Shaping a minibinder against Spiroplasma MraZ

This site on the Spiroplasma transcriptional regulator MraZ is mostly polar. Lysines, glutamates and amide side chains line its helices and loops, with only a little hydrophobic surface among them. Water already solvates such groups well, so a binder must replace the hydrogen bonds it displaces while fitting closely enough to gain from burial.

Target sequence: MALLGTYNHTLDDKGRLTIPSKMREQFKDDKVFISLGFDGCVDVRNEAEWLKWTEKVASTGQATAEGRALTRKIMSMSDETTFDNAGRIKISSILQNKANITKDVVIIGNNDHLELWDLKVWEVYIEQAPGIEEAAKNFEEKI

Starting minibinder, 76 residues: SRRLTAAARLAQRYLPRFLAGVGFGDSSPAELREFIRQARAALAQDPSKDTPEDRKGRRILKAQLDVAEGQLKRKQ

All structures and outcomes here come from computed models of the complex, not from measurement.

In the starting model, Leu15, Phe18 and Leu19 of binder helix 1 rest on the target helix spanning Lys120 to Gln128. The following binder loop reaches target Lys98 and Asn100, while helix 3 runs from target Glu127 to Gln96. Each variant is compared with its parent, the best design so far.

1. Arg17Leu with Phe24His is predicted to destabilize the complex. In the parent, Arg17 of helix 1 grazes target Asn100, and the loop backbone at Phe24 hydrogen-bonds to the same residue. The variant cannot be placed reliably, so neither substitution can be singled out, and both are dropped.

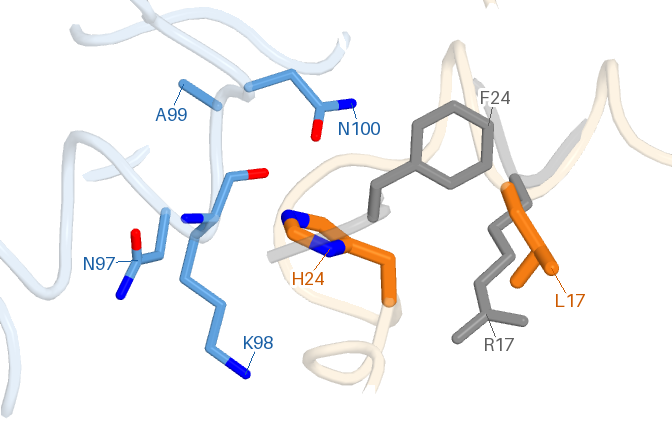
Phe24His and Arg17Leu, laid onto the parent's pose near target Asn97, Lys98 and Asn100, with old side chains gray, new ones orange and target residues blue. Only one of the repeated predictions is pictured each time, with dashes for its possible hydrogen bonds; the discussion ignores those that don't recur across predictions.

2. Val22Asp, in the loop, is expected to enhance affinity. Valine brushes target Lys98, while aspartate lightly touches both Lys73 and Lys98, and binder Val67 gains packing against target Thr102. A carboxylate plausibly suits these lysines better than a hydrophobic group does, although no salt bridge appears. This variant becomes the parent.

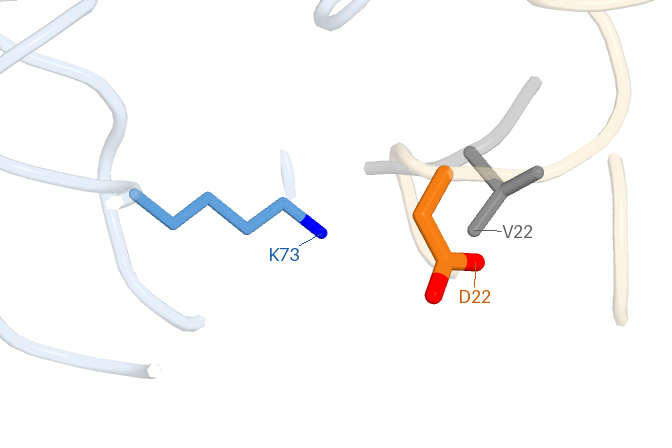
Val22Asp beside target Lys73.

3. Val67Glu, in helix 3, is computed to be strongly unfavorable. Valine sits against target Asn100 and Thr102, whereas glutamate yields no dependable binding mode. A longer, charged side chain is probably hard to accommodate and desolvate here. Val67 stays.

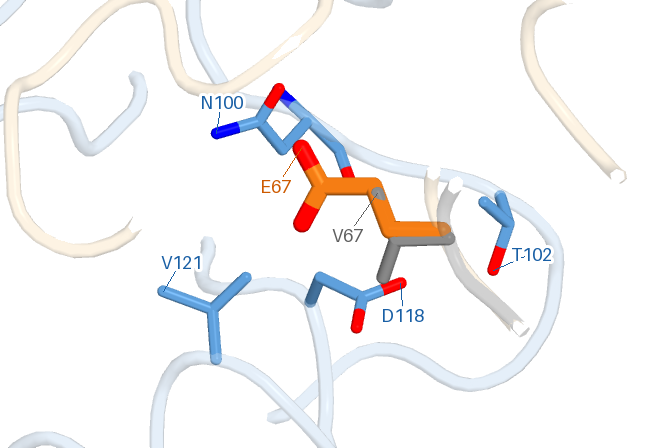
Val67Glu, laid onto the parent's pose among target Asn100, Thr102, Asp118 and Val121.

4. Asp22Leu with Lys56Arg is expected to reduce affinity sharply. Leucine gives up the loop's light contacts with target Lys73 and Lys98. In helix 3, arginine keeps lysine's packing against target Glu127, adding a salt bridge to it and a hydrogen bond to target Gln128. However, binder Val67 and Arg74 lose their packing against target Thr102 and Gln96, respectively. Attractive local contacts need not improve the whole interface, and the pair is discarded.

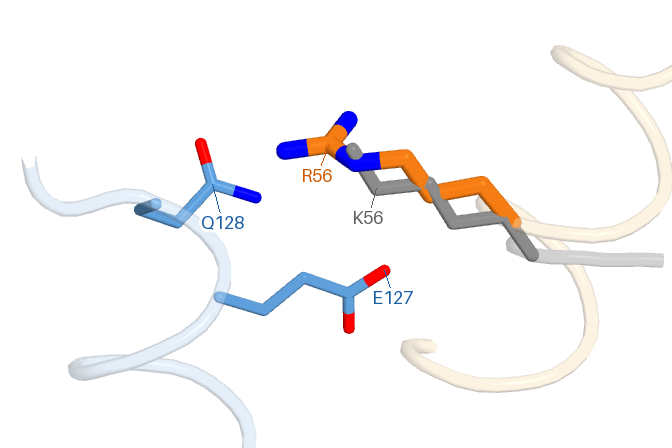
Lys56Arg with target Glu127 and Gln128.

5. Ile60Thr with Arg74Ile, both in helix 3, is expected to hurt. Threonine still meets target Val124. At binder position 74, hydrogen bonds to target Gln96 and Asn97 and packing against Gln96 give way to contact with Thr102, which binder Val67 no longer packs against. Losing arginine's polar reach is a likely cost, though this pair does not isolate it. The parent stands.

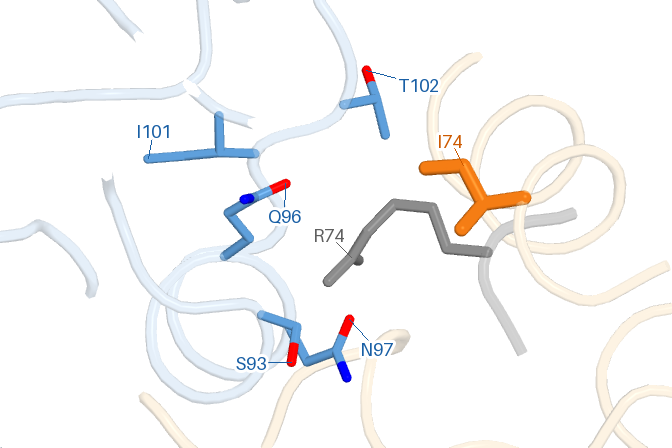
Arg74Ile near target Gln96, Asn97, Ile101 and Thr102.

6. Leu15Phe with Val67Ile is predicted to destabilize the complex greatly. In the parent, Leu15 of helix 1 leans on target Gln128, and Val67 on target Asn100 and Thr102. With both enlarged, the binder has no trustworthy placement, perhaps because one or both sites lack room. Neither substitution is kept.

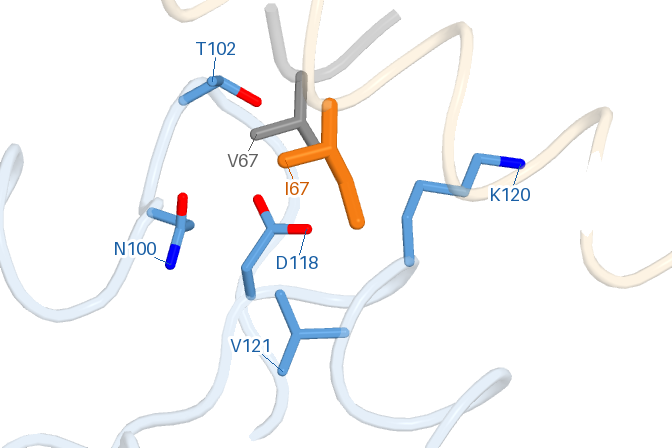
Val67Ile amid target Asn100, Thr102, Lys120 and Val121.

7. Ile60His is computed to be roughly neutral. Histidine retains contact with target Val124, reaches Gln128 and hydrogen-bonds to Glu127. Binder Gln71 also gains hydrogen bonds to target Asn100 and the Asn97 backbone, while binder Val67 loses its packing against target Thr102. The new polar bonds may only repay the cost of shedding water. Ile60 remains.

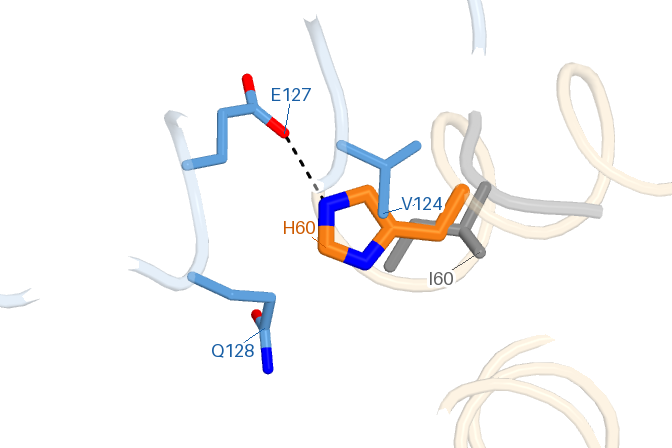
Ile60His with target Val124, Glu127 and Gln128.

8. Gly25Glu, in the loop, is expected to hurt badly. The glycine backbone hydrogen-bonds to target Asn100, but with glutamate the model finds no convincing arrangement. The added length or charge may disrupt the loop's close approach. The parent is unchanged.

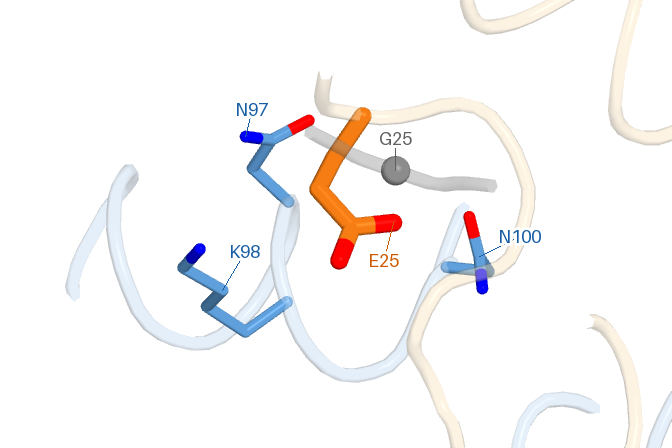
Gly25Glu near target Asn97, Lys98 and Asn100.

9. Asp26Leu leaves predicted affinity about the same. This loop aspartate lies against target Lys98 and forms a salt bridge with it, whereas leucine makes no lasting contact. Binder Asp22 takes over the bridge and adds a backbone hydrogen bond with Lys98, which may offset the loss. Elsewhere, binder Gln71 gains a hydrogen bond to target Asn100, and binder Arg74 loses its bond to target Asn97. Asp26 is retained.

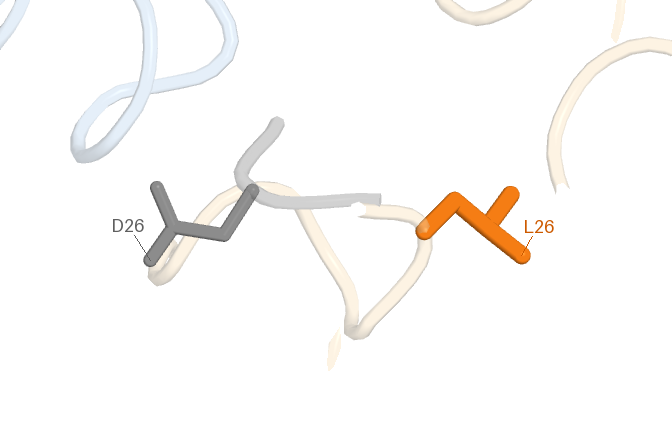
Asp26Leu, with the parent laid onto the variant's pose and no target residue close enough to draw.

10. Ser1His with Leu19Asp is predicted to stabilize the complex. Neither residue at the binder's N-terminus engages the target steadily. In helix 1, aspartate surrenders leucine's packing against target Val124 and Tyr125 and makes no persistent contact of its own. The backbones of binder Asp22 and Gly25 gain hydrogen bonds to target Asn100 and Asn97, respectively, and binder Arg59 settles against target Glu127. Meanwhile, binder Phe18 loses its backbone bond to Asn100, and binder Asp26 and Lys56 lose packing against target Lys98 and Glu127. The binder seems to reseat itself, but the contacts do not show which substitution is responsible. Both are carried forward.

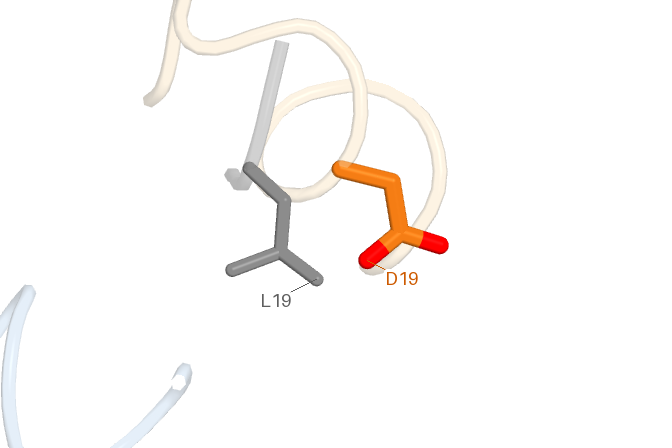
Leu19Asp, with the earlier binder laid onto the new pose and no target residue near enough to show.

11. Lys75Gly is computed to be highly unfavorable. Lysine, near the end of helix 3, hydrogen-bonds to target Asn97, and the glycine variant has no well-defined bound position. Glycine removes that side chain and may also fray the helix beside binder Arg74. Lys75 stays.

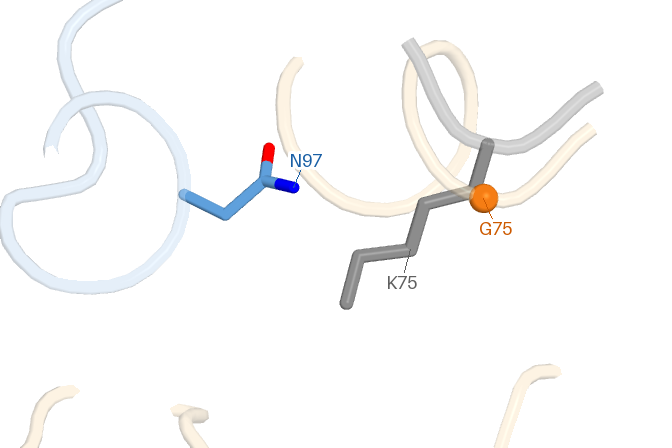
Lys75Gly beside target Asn97.

12. Ala63Arg is expected to reduce affinity severely. This helix 3 alanine just skims target Lys120, Glu123 and Val124, and arginine leaves the docking uncertain. Although Glu123 offers an opposite charge, the gap between the helices is probably too narrow for so large a residue. Ala63 is kept.

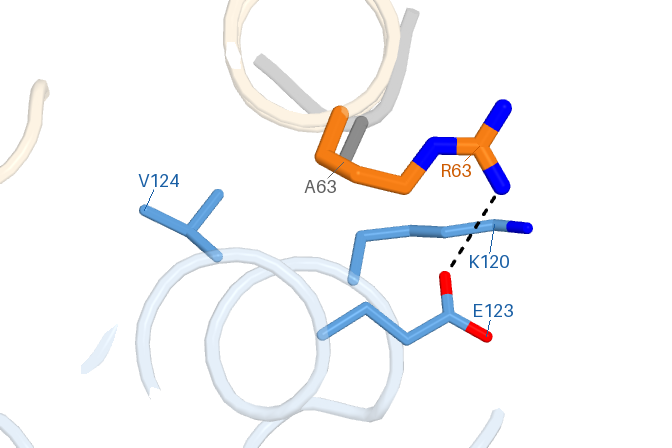
Ala63Arg facing target Lys120, Glu123 and Val124.

13. Gly25Ala is predicted to stabilize the complex greatly. Alanine preserves the backbone hydrogen bonds to target Asn97 and Asn100 and adds packing against Lys98. Binder Ala63 now rests on target Lys120, though binder Arg74 loses its hydrogen bond to target Gln96. A methyl group plausibly fills a small space and stiffens the loop without glutamate's bulk or charge. This variant is the new parent.

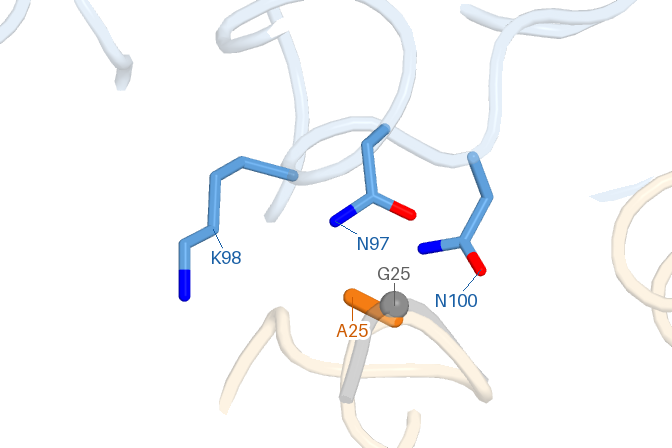
Gly25Ala with target Asn97, Lys98 and Asn100.

14. Gly21His with Ile60Gly is expected to hurt greatly. In the parent, loop residue Gly21 lies at the edge of target Asp39, Gly40 and Lys98, and Ile60 presses against target Glu127. No reliable complex emerges for the variant. Crowding in the loop, lost packing or a weakened helix 3 could each contribute, and the pair is dropped.

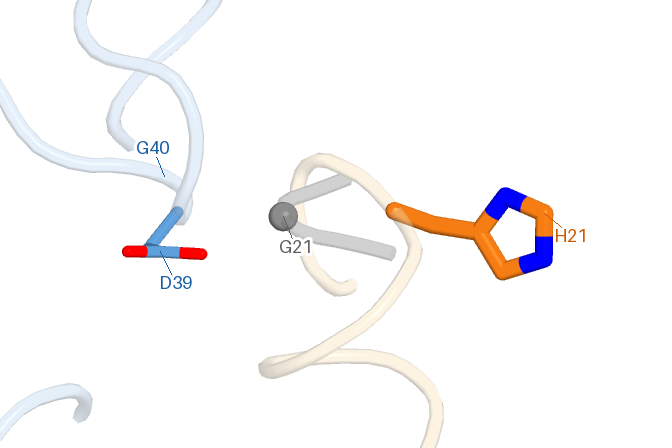
Gly21His near target Asp39 and Gly40.

15. Asp22Thr is predicted to make little difference. Both residues hydrogen-bond to target Asn100 through the backbone, which suggests that a small polar side chain suffices in this parent even without a charge. Asp22 remains.

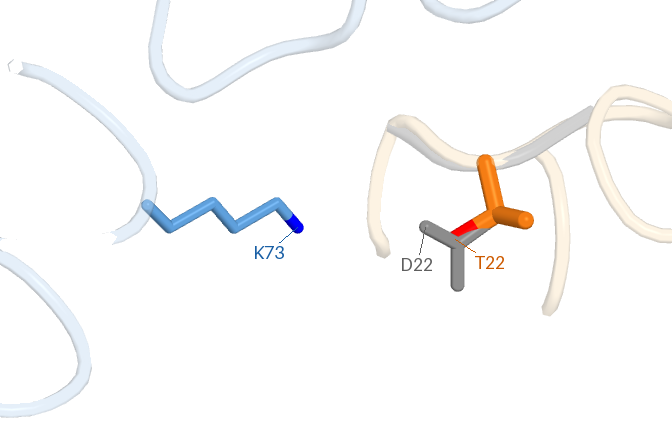
Asp22Thr beside target Lys73.

16. Arg74Tyr is computed to be unfavorable. Arginine lies along target Gln96 and Asn97 and hydrogen-bonds to the Ile101 backbone, while tyrosine keeps only the Asn97 packing. Binder Ala25 also loses its backbone bond to Asn97, and binder Gln71 its packing against target Asn100. A rigid ring apparently cannot match arginine's flexible reach. The parent is retained.

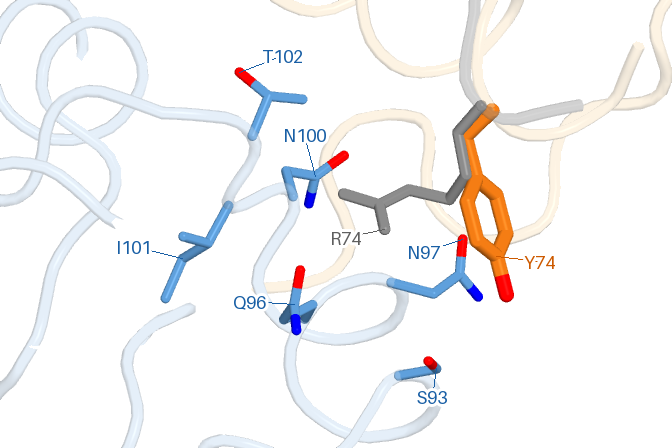
Arg74Tyr among target Gln96, Asn97, Asn100 and Ile101.

The best design overall is variant 13, which carries Ser1His, Leu19Asp, Val22Asp and Gly25Ala. It is predicted to bind far better than the start, with a confidently modelled interface.

Final sequence: HRRLTAAARLAQRYLPRFDAGDGFADSSPAELREFIRQARAALAQDPSKDTPEDRKGRRILKAQLDVAEGQLKRKQ

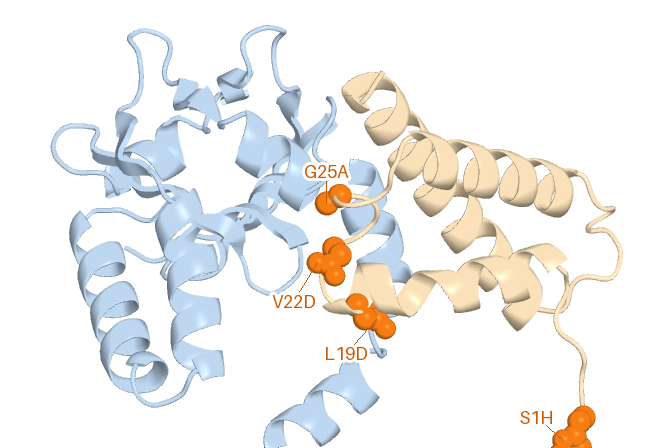
The final complex, with the target pale blue, the binder pale orange and the side chains that differ from the start as orange spheres.

The predictions favor a binder whose loop offers its backbone to target Asn97 and Asn100, through binder positions 22, 24 and 25. Alanine does best among the residues tried at 25, and a small polar residue, aspartate or threonine, suits 22. A loop carboxylate pairs with target Lys98, though it need not come from position 26. In helix 1 of the final model, Phe18 covers target Val124, while Leu15 and Asp19 meet target Gln128 through packing and a hydrogen bond, respectively.

Along binder helix 3, the models favor compact Ala63 and Val67 near target Lys120, and long hydrogen-bond donors, Arg74 and Lys75, toward the target's Ile101 backbone and Asn97. Binder position 60 accepts isoleucine or histidine. Binder Arg59 and Asp66 form salt bridges with target Glu127 and Lys120, although no variant tests them. The predictions argue against long, charged side chains at binder positions 25, 63 and 67, tyrosine at 74 and glycine at 75.